The binder covers a mostly helix-and-loop face of an SCP2 domain-containing protein from Onchocercidae, where aromatic and aliphatic side chains lie among charged ones. All structures and outcomes here come from computer models, with no experimental test behind them.

Target sequence: MMQSGLFRFVLIGPDNVVKKWIVDFKVTPPVIAETGEGNVDVEMTMKDSDFMKIFTGKLQPDQVNMLI

Starting antibody Fv: VH: QVQLVQSGAEVKKPGSSVKVSCKASGGSNIYYLISWVRQAPGQGLEYLGEVFPDFGKINYNKKFKGRVTITADKSTSTAYMELSSLRSEDTAVYYCARIDAIYSDGSPANIYWGQGTMVTVSS VL: DVVMTQSPLSLPVTLGQPASISCRSSQSLLYDDTYSLLNWFQQRPGQSPRRLIYKASNLDSGVPDRFSGSGSGTDFTLKISRVEAEDVGVYYCMQDYDDSPTFGQGTKLEIK

Backbone model:
């Protein structure tokens, strides 16, 4: 279950390309910000494939091997 | 109710390309991914790749060595799969599937399937 | 690539009798000691695939409870407790543990 708040996801792709997304979970459905930069409540780093599994319900967020 | 409608059957020559469309209706306000699989006649299912349109995230099956290009147009709720350098073994039914995002308890997302698109590659 | 191997490839069954299909993966599908990321799909003649089971043992929405899945790691089983005429079709296991999901060869279930 995602907590309420403004999250930054730092996603590491297959070629070690890093993409950043800010997602606002204070609303339903969550809103993806136009930029991955700025102040957030929580920052999480993970493989981009794990991010997709979280969003489709295959994994729980607390079960992802985060890269910090 | 989400419905996926794919473009019609195609007959192609070896060496050409095919682009299959998959248009969703009824679910435009939720995040989702579109996955592509194919099935050769009398054969099993094979994953091609997927796109998460709102994040621009695309994953490809490396087996196809860049012959597959997957795109999405959020404004029309349509995803596309293009297969280049066609060979006779690419003859198959091509399916799109939509997997809706879940924002809560991690239950599995619903999966919606297109009707399939027959692509025949012959000389 | 993760290779998925099903047996049997052809499964003739008498109506009302049980059916069992095995699936083996070339590597463990167990994520973080918690879930095996193994799915079962059914494809009826002339139809698109339909997911039956996710995470090895969980029944998808709208799937009859005569279907069940079991196993963990590398060895998995789909069971039908009492086969009905509508169960005719091809059954596939599929792993989505790694970035490129792969399917078993399929098991064709027929009524004899």

Numbering is sequential along each chain. Each trial modifies the incumbent, the best design so far.

## Trial 1: CDR-H3

The substitutions are heavy Ile102→Ser + Asp105→Ser + Ser107→Thr. The starting design has no reliable pose, so the old contacts are unknown. The variant scores about level with it and is dropped. Heavy Ser102 makes a backbone-to-backbone hydrogen bond with target Phe55, while heavy Ser105 meets target Met1 and hydrogen-bonds to Gln60, without evident benefit.

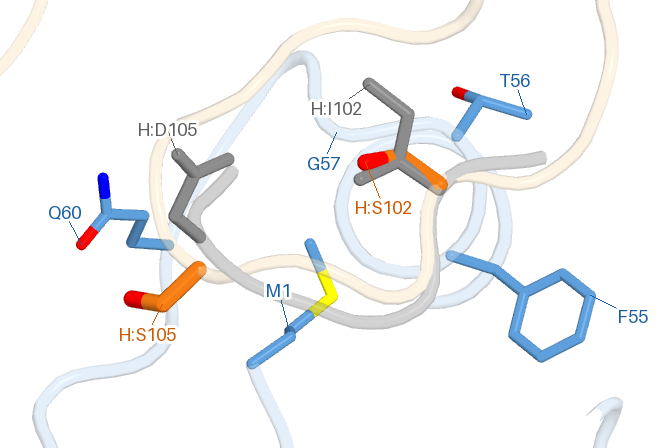
Heavy Ile102→Ser + Asp105→Ser near target Met1, Phe55 and Gln60, with old side chains gray, new ones orange and target residues blue. The close-ups each come from a single predicted structure, whose polar contacts are dashed; a bond that most other predictions lack is treated as absent in the text.

## Trial 2: CDR-H3 and CDR-L1

Heavy Tyr103→Glu + heavy Ala109→Lys + light Leu37→Arg adds charges where the old contacts are again unknown. This scores below the starting design. It cannot be placed reliably either, so no contacts explain the drop.

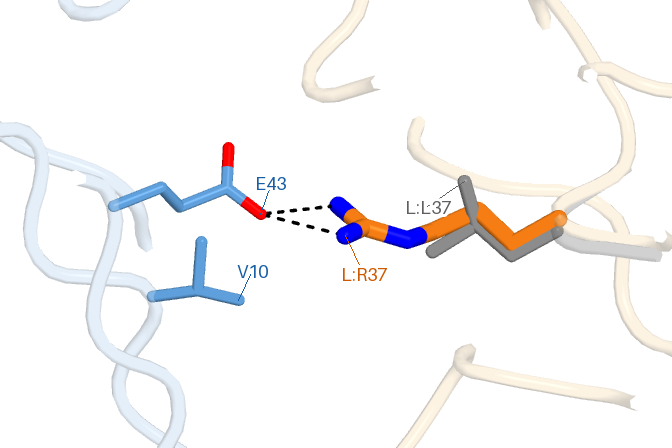
Light Leu37→Arg near target Val10 and Glu43, with the old binder superimposed on the new pose.

## Trial 3: Heavy 57

Heavy Lys57→Tyr replaces a CDR-H2 lysine with no established partners. The result scores far above the start and becomes the incumbent. The tyrosine rests against Asp48, Ser49 and Met52 on a target helix. A rigid ring probably offers this patch a better packing surface than a flexible, charged chain, helping to settle the pose.

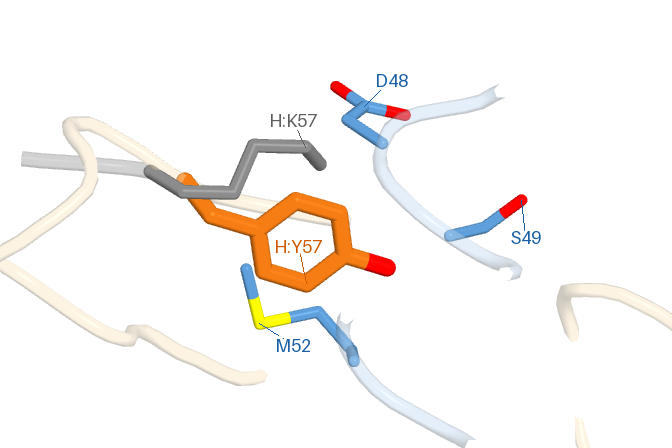
Heavy Lys57→Tyr beside target Asp48, Ser49 and Met52.

## Trial 4: CDR-H3 and light 32

Next is heavy Ile102→Asp + heavy Gly106→Ser + light Asp32→Gly. The isoleucine bonds to the target Phe55 backbone and contacts Thr56 and Gly57; the other two only graze target Gln60 and Gln63, respectively. The score hardly moves, and the incumbent stays. Heavy Asp102 keeps the hydrogen bond, which needs no particular side chain, while the other new residues make no lasting contact.

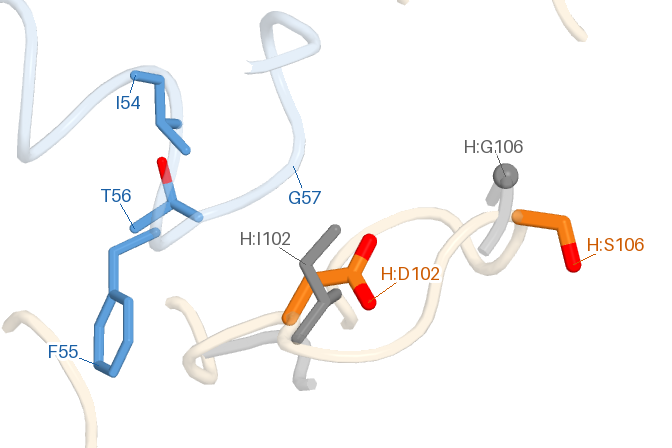
Heavy Ile102→Asp + Gly106→Ser near target Phe55, Thr56 and Gly57.

## Trial 5: Heavy 55 and CDR-H3

In heavy Phe55→Tyr + Ile102→Ser + Pro108→Thr, the CDR-H2 phenylalanine starts in a hydrophobic pocket of target Trp21, Val23, Ile32, Phe51, Met52 and Phe55. The isoleucine contacts target Thr56 and Gly57, which the proline just brushes. The variant scores below the incumbent. The tyrosine keeps target Trp21 but shifts toward Leu11, Lys19 and Asp48, and CDR-H1 loses contacts with target Pro29 and Pro30. The pocket may disfavor a buried hydroxyl, though the other substitutions could contribute.

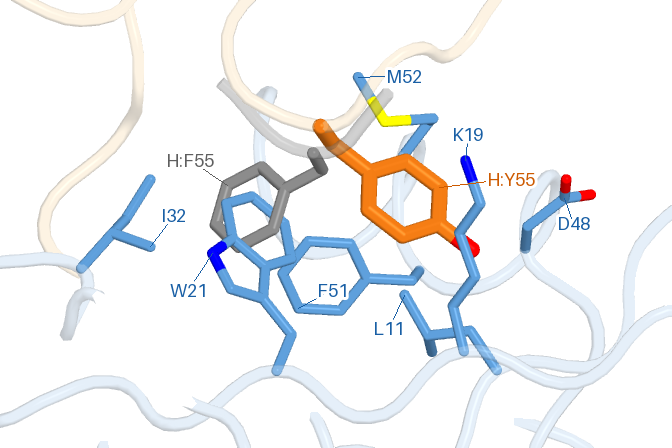
Heavy Phe55→Tyr among target Leu11, Lys19, Trp21, Asp48 and Phe51.

## Trial 6: CDR-H2 and CDR-L3

Heavy Phe55→Trp + heavy Tyr57→Asn + light Tyr97→Gln changes the pocket residue, the ring on target Asp48, Ser49 and Met52, and a ring that skims target Lys53. It scores far below the incumbent, and no dependable pose remains. Crowding the pocket and stripping packing from the helix are both plausible causes.

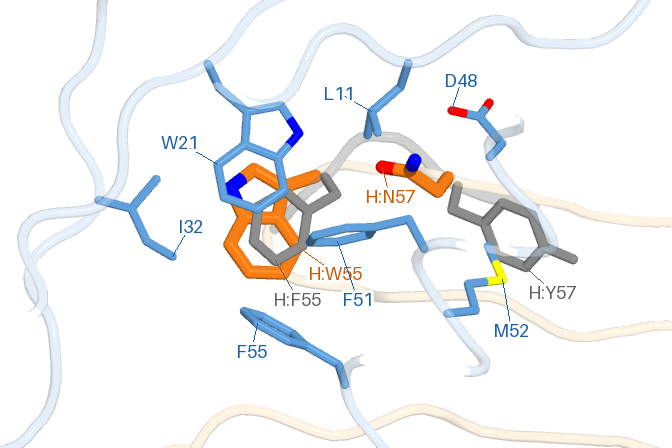
Heavy Phe55→Trp + Tyr57→Asn with target Trp21, Asp48, Phe51 and Met52.

## Trial 7: Heavy 52

Heavy Phe52→Tyr adds a hydroxyl to a CDR-H2 ring lying against target Met52 and Phe55. With this alone, the design scores far below the incumbent and loses its defined pose. The ring probably sits in a tight nonpolar space, where a hydroxyl would shed water without finding room or a hydrogen-bond partner.

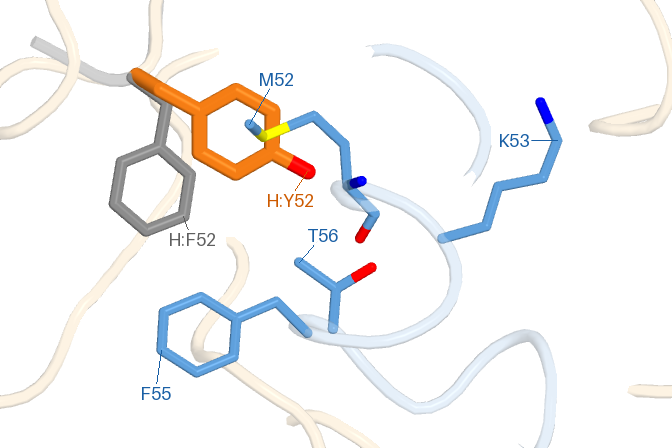
Heavy Phe52→Tyr overlaid on the incumbent's pose, beside target Met52 and Phe55.

## Trial 8: CDR-H3 and light 31

This trial combines heavy Ile102→Val + heavy Asp105→Glu + light Tyr31→Arg. The isoleucine lies along target Phe55 to Gly57, the aspartate grazes target Met2, and the CDR-L1 tyrosine contacts target Leu59 and bonds to the Gln63 backbone. Scoring above the incumbent, the combination is carried forward.

Heavy Val102 retains the backbone bond to target Phe55, heavy Glu105 reaches target Met1, and light Arg31 forms a salt bridge with target Asp50 while still touching Leu59. The charge pair may help, but its effect is not isolated.

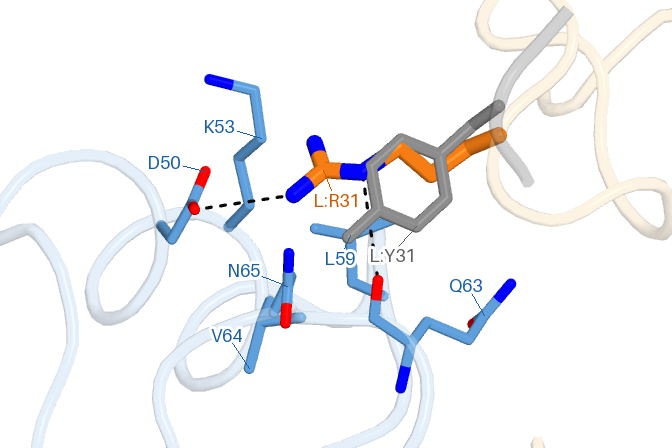
Light Tyr31→Arg near target Asp50, Leu59 and Gln63.

## Trial 9: Heavy-chain aromatics

Heavy Tyr31→Ile + Phe52→Thr + Tyr103→Gly replaces a ring in each heavy CDR. Both tyrosines cover target Pro29 and Pro30, and heavy Phe52 and Tyr103 contact target Phe55. The design scores far below the incumbent. The isoleucine now touches target Phe55, the threonine keeps only target Met52, and the glycine makes almost no contact. Lost hydrophobic packing is the likely cause, although the salt bridge to target Asp50 also disappears.

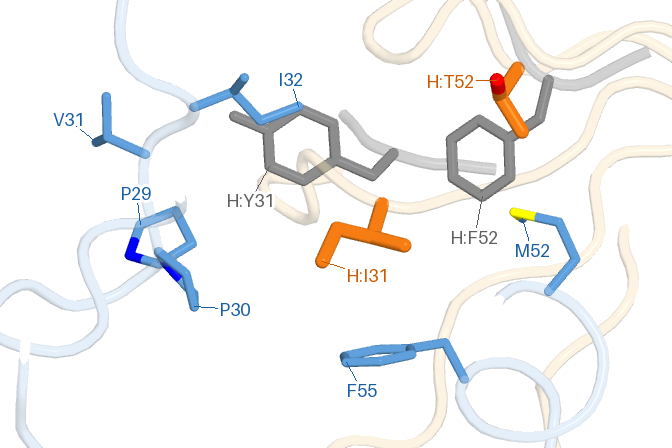
Heavy Tyr31→Ile + Phe52→Thr with target Pro29, Pro30, Met52 and Phe55.

## Trial 10: Heavy 55 and 102, light 31

Heavy Phe55→Leu + heavy Val102→Ser + light Arg31→Tyr alters the pocket ring, the valine on target Thr56 and the partner of target Asp50. Together they score far below the incumbent. The leucine reaches only target Trp21, Ile32 and Phe51, the serine keeps just its backbone bond, and the tyrosine cannot form the salt bridge. These losses probably add up.

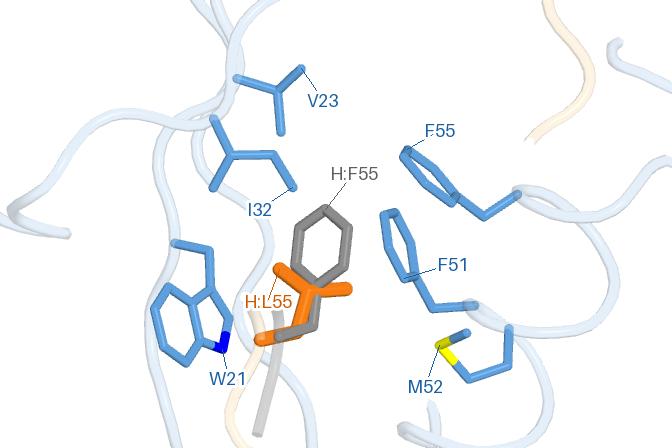
Heavy Phe55→Leu among target Trp21, Val23, Ile32 and Phe51.

## Trial 11: Heavy 104

Heavy Ser104→Asp changes a CDR-H3 residue in glancing contact with target Met1. It scores about the same as the incumbent and is not kept. The aspartate makes the same faint contact, suggesting an exposed position that tolerates negative charge.

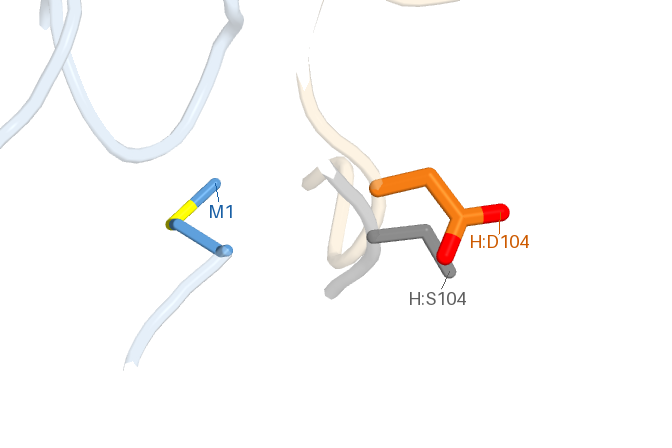
Heavy Ser104→Asp beside target Met1.

## Trial 12: CDR-H2 and CDR-L2

The substitutions are heavy Phe52→Trp + heavy Phe55→Val + light Lys55→Ala. Both rings contact target Met52 and Phe55, the second from within the pocket, while the lysine bonds to the target Gly57 backbone and leans on Lys58. This set scores below the incumbent. The tryptophan adds target Phe51, and the valine gains a backbone hydrogen bond to target Trp21 but covers less of the pocket. With the alanine out of contact, the gains apparently fail to cover the losses.

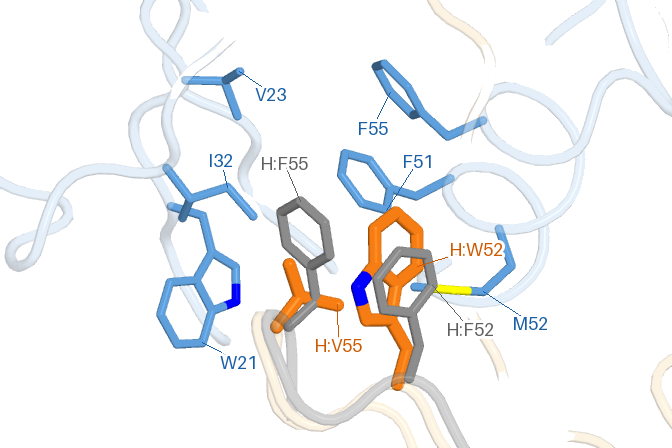
Heavy Phe52→Trp + Phe55→Val with target Trp21, Phe51, Met52 and Phe55.

## Trial 13: Heavy 54 and 104, light 31

Heavy Asp54→Glu + heavy Ser104→Asp + light Arg31→Tyr involves residues next to target Ile32, Met1 and Asp50, respectively. The incumbent scores above this variant. The glutamate still touches target Ile32, but the salt bridge goes, as does some packing on target Met52 and Phe55. Since heavy Ser104→Asp is neutral alone, the other two substitutions are the likelier causes.

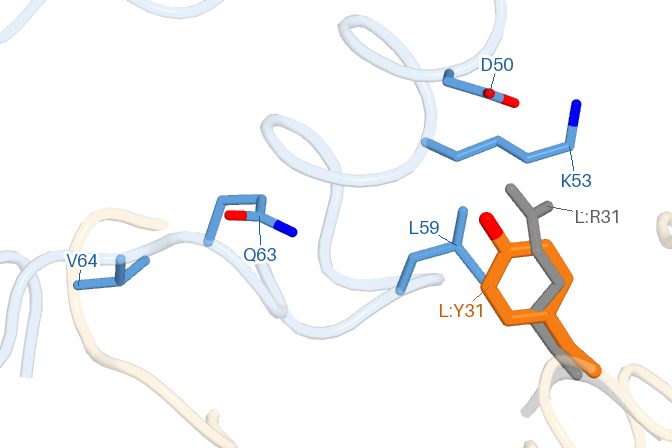
Light Arg31→Tyr near target Asp50, Leu59 and Gln63.

## Trial 14: Heavy 31, 57 and 104

In heavy Tyr31→Leu + Tyr57→Leu + Ser104→Asp, the first tyrosine contacts target Pro29, Pro30 and Ile32 and bonds to the Pro30 backbone. The second rests on target Asp48, Ser49 and Met52, and the serine brushes target Met1. The variant scores above the incumbent and replaces it.

Heavy Leu31 keeps only target Pro30, and heavy Asp104 stays peripheral. Heavy Leu57 retains target Asp48 and Met52 and adds Leu11 and Phe51. Nearby, heavy Phe52 gains target Phe51, while heavy Phe55 gives up target Met52 and Phe55. The branched heavy Leu57 may fit the nonpolar surface better than a flat ring, though its contribution cannot be separated from the others.

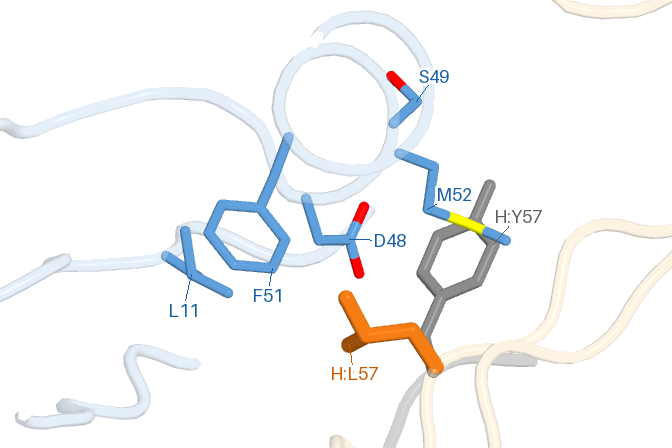
Heavy Tyr57→Leu among target Leu11, Asp48, Phe51 and Met52.

## Trial 15: Heavy 54 and CDR-L1

Next comes heavy Asp54→Trp + light Arg31→Phe + light Leu37→Asp. The aspartate touches target Ile32 and the leucine target Lys58. In this incumbent, the arginine bonds to the target Lys58 backbone and contacts Leu59 and Gln63. The result scores far below the incumbent. The tryptophan gains no partners, the phenylalanine keeps only target Leu59, and light Asp37 scarcely reaches target Lys58 despite the opposite charge. Light Thr34 also loses its hydrogen bond to target Gln63, so a loosened CDR-L1 may be responsible.

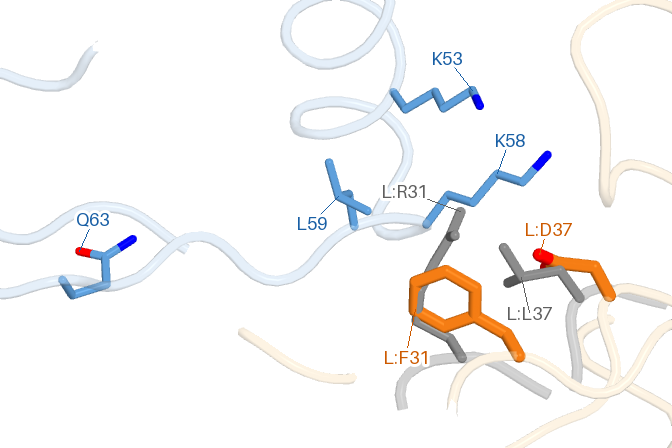
Light Arg31→Phe + Leu37→Asp near target Lys58, Leu59 and Gln63.

## What the predictions favor

The best design comes from trial 14 and scores far above the start, with a confidently predicted interface. It carries heavy Tyr31→Leu + Lys57→Leu + Ile102→Val + Ser104→Asp + Asp105→Glu, together with light Tyr31→Arg.

Final sequence: VH: QVQLVQSGAEVKKPGSSVKVSCKASGGSNILYLISWVRQAPGQGLEYLGEVFPDFGLINYNKKFKGRVTITADKSTSTAYMELSSLRSEDTAVYYCARIDAVYDEGSPANIYWGQGTMVTVSS VL: DVVMTQSPLSLPVTLGQPASISCRSSQSLLRDDTYSLLNWFQQRPGQSPRRLIYKASNLDSGVPDRFSGSGSGTDFTLKISRVEAEDVGVYYCMQDYDDSPTFGQGTKLEIK

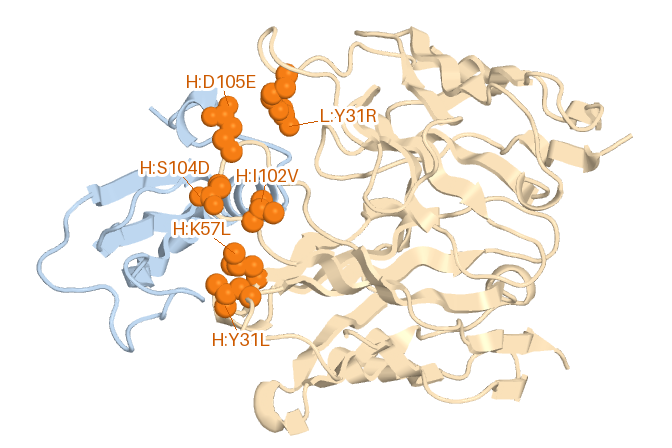
The final complex, with the target pale blue, the binder pale orange and side chains that differ from the start as orange spheres.

The predictions favor a hydrophobic CDR-H2 against target Trp21, Ile32, Phe51, Met52 and Phe55. That means phenylalanine at heavy 52 and 55, and leucine or tyrosine in place of lysine at heavy 57. Single substitutions support heavy Phe52 and Tyr57; the other preferences are inferred from combinations.

In CDR-H3, heavy 102 supplies a backbone hydrogen bond that survives every side chain tried, heavy Tyr103 covers target Pro30 and Phe55, and heavy 104 accepts serine or aspartate. The light chain is favored as a largely polar rim, with its Arg31, Thr34, Tyr35 and Lys55 hydrogen-bonding along target Gly57 to Gln63. Light Asp96 and Asp99, never varied, pair with target Lys58 and Lys53.

The models argue against a hydroxyl on heavy Phe52, and against combinations that replace heavy Phe55, swap light Arg31 for an aromatic, or shrink several interface rings to much smaller side chains.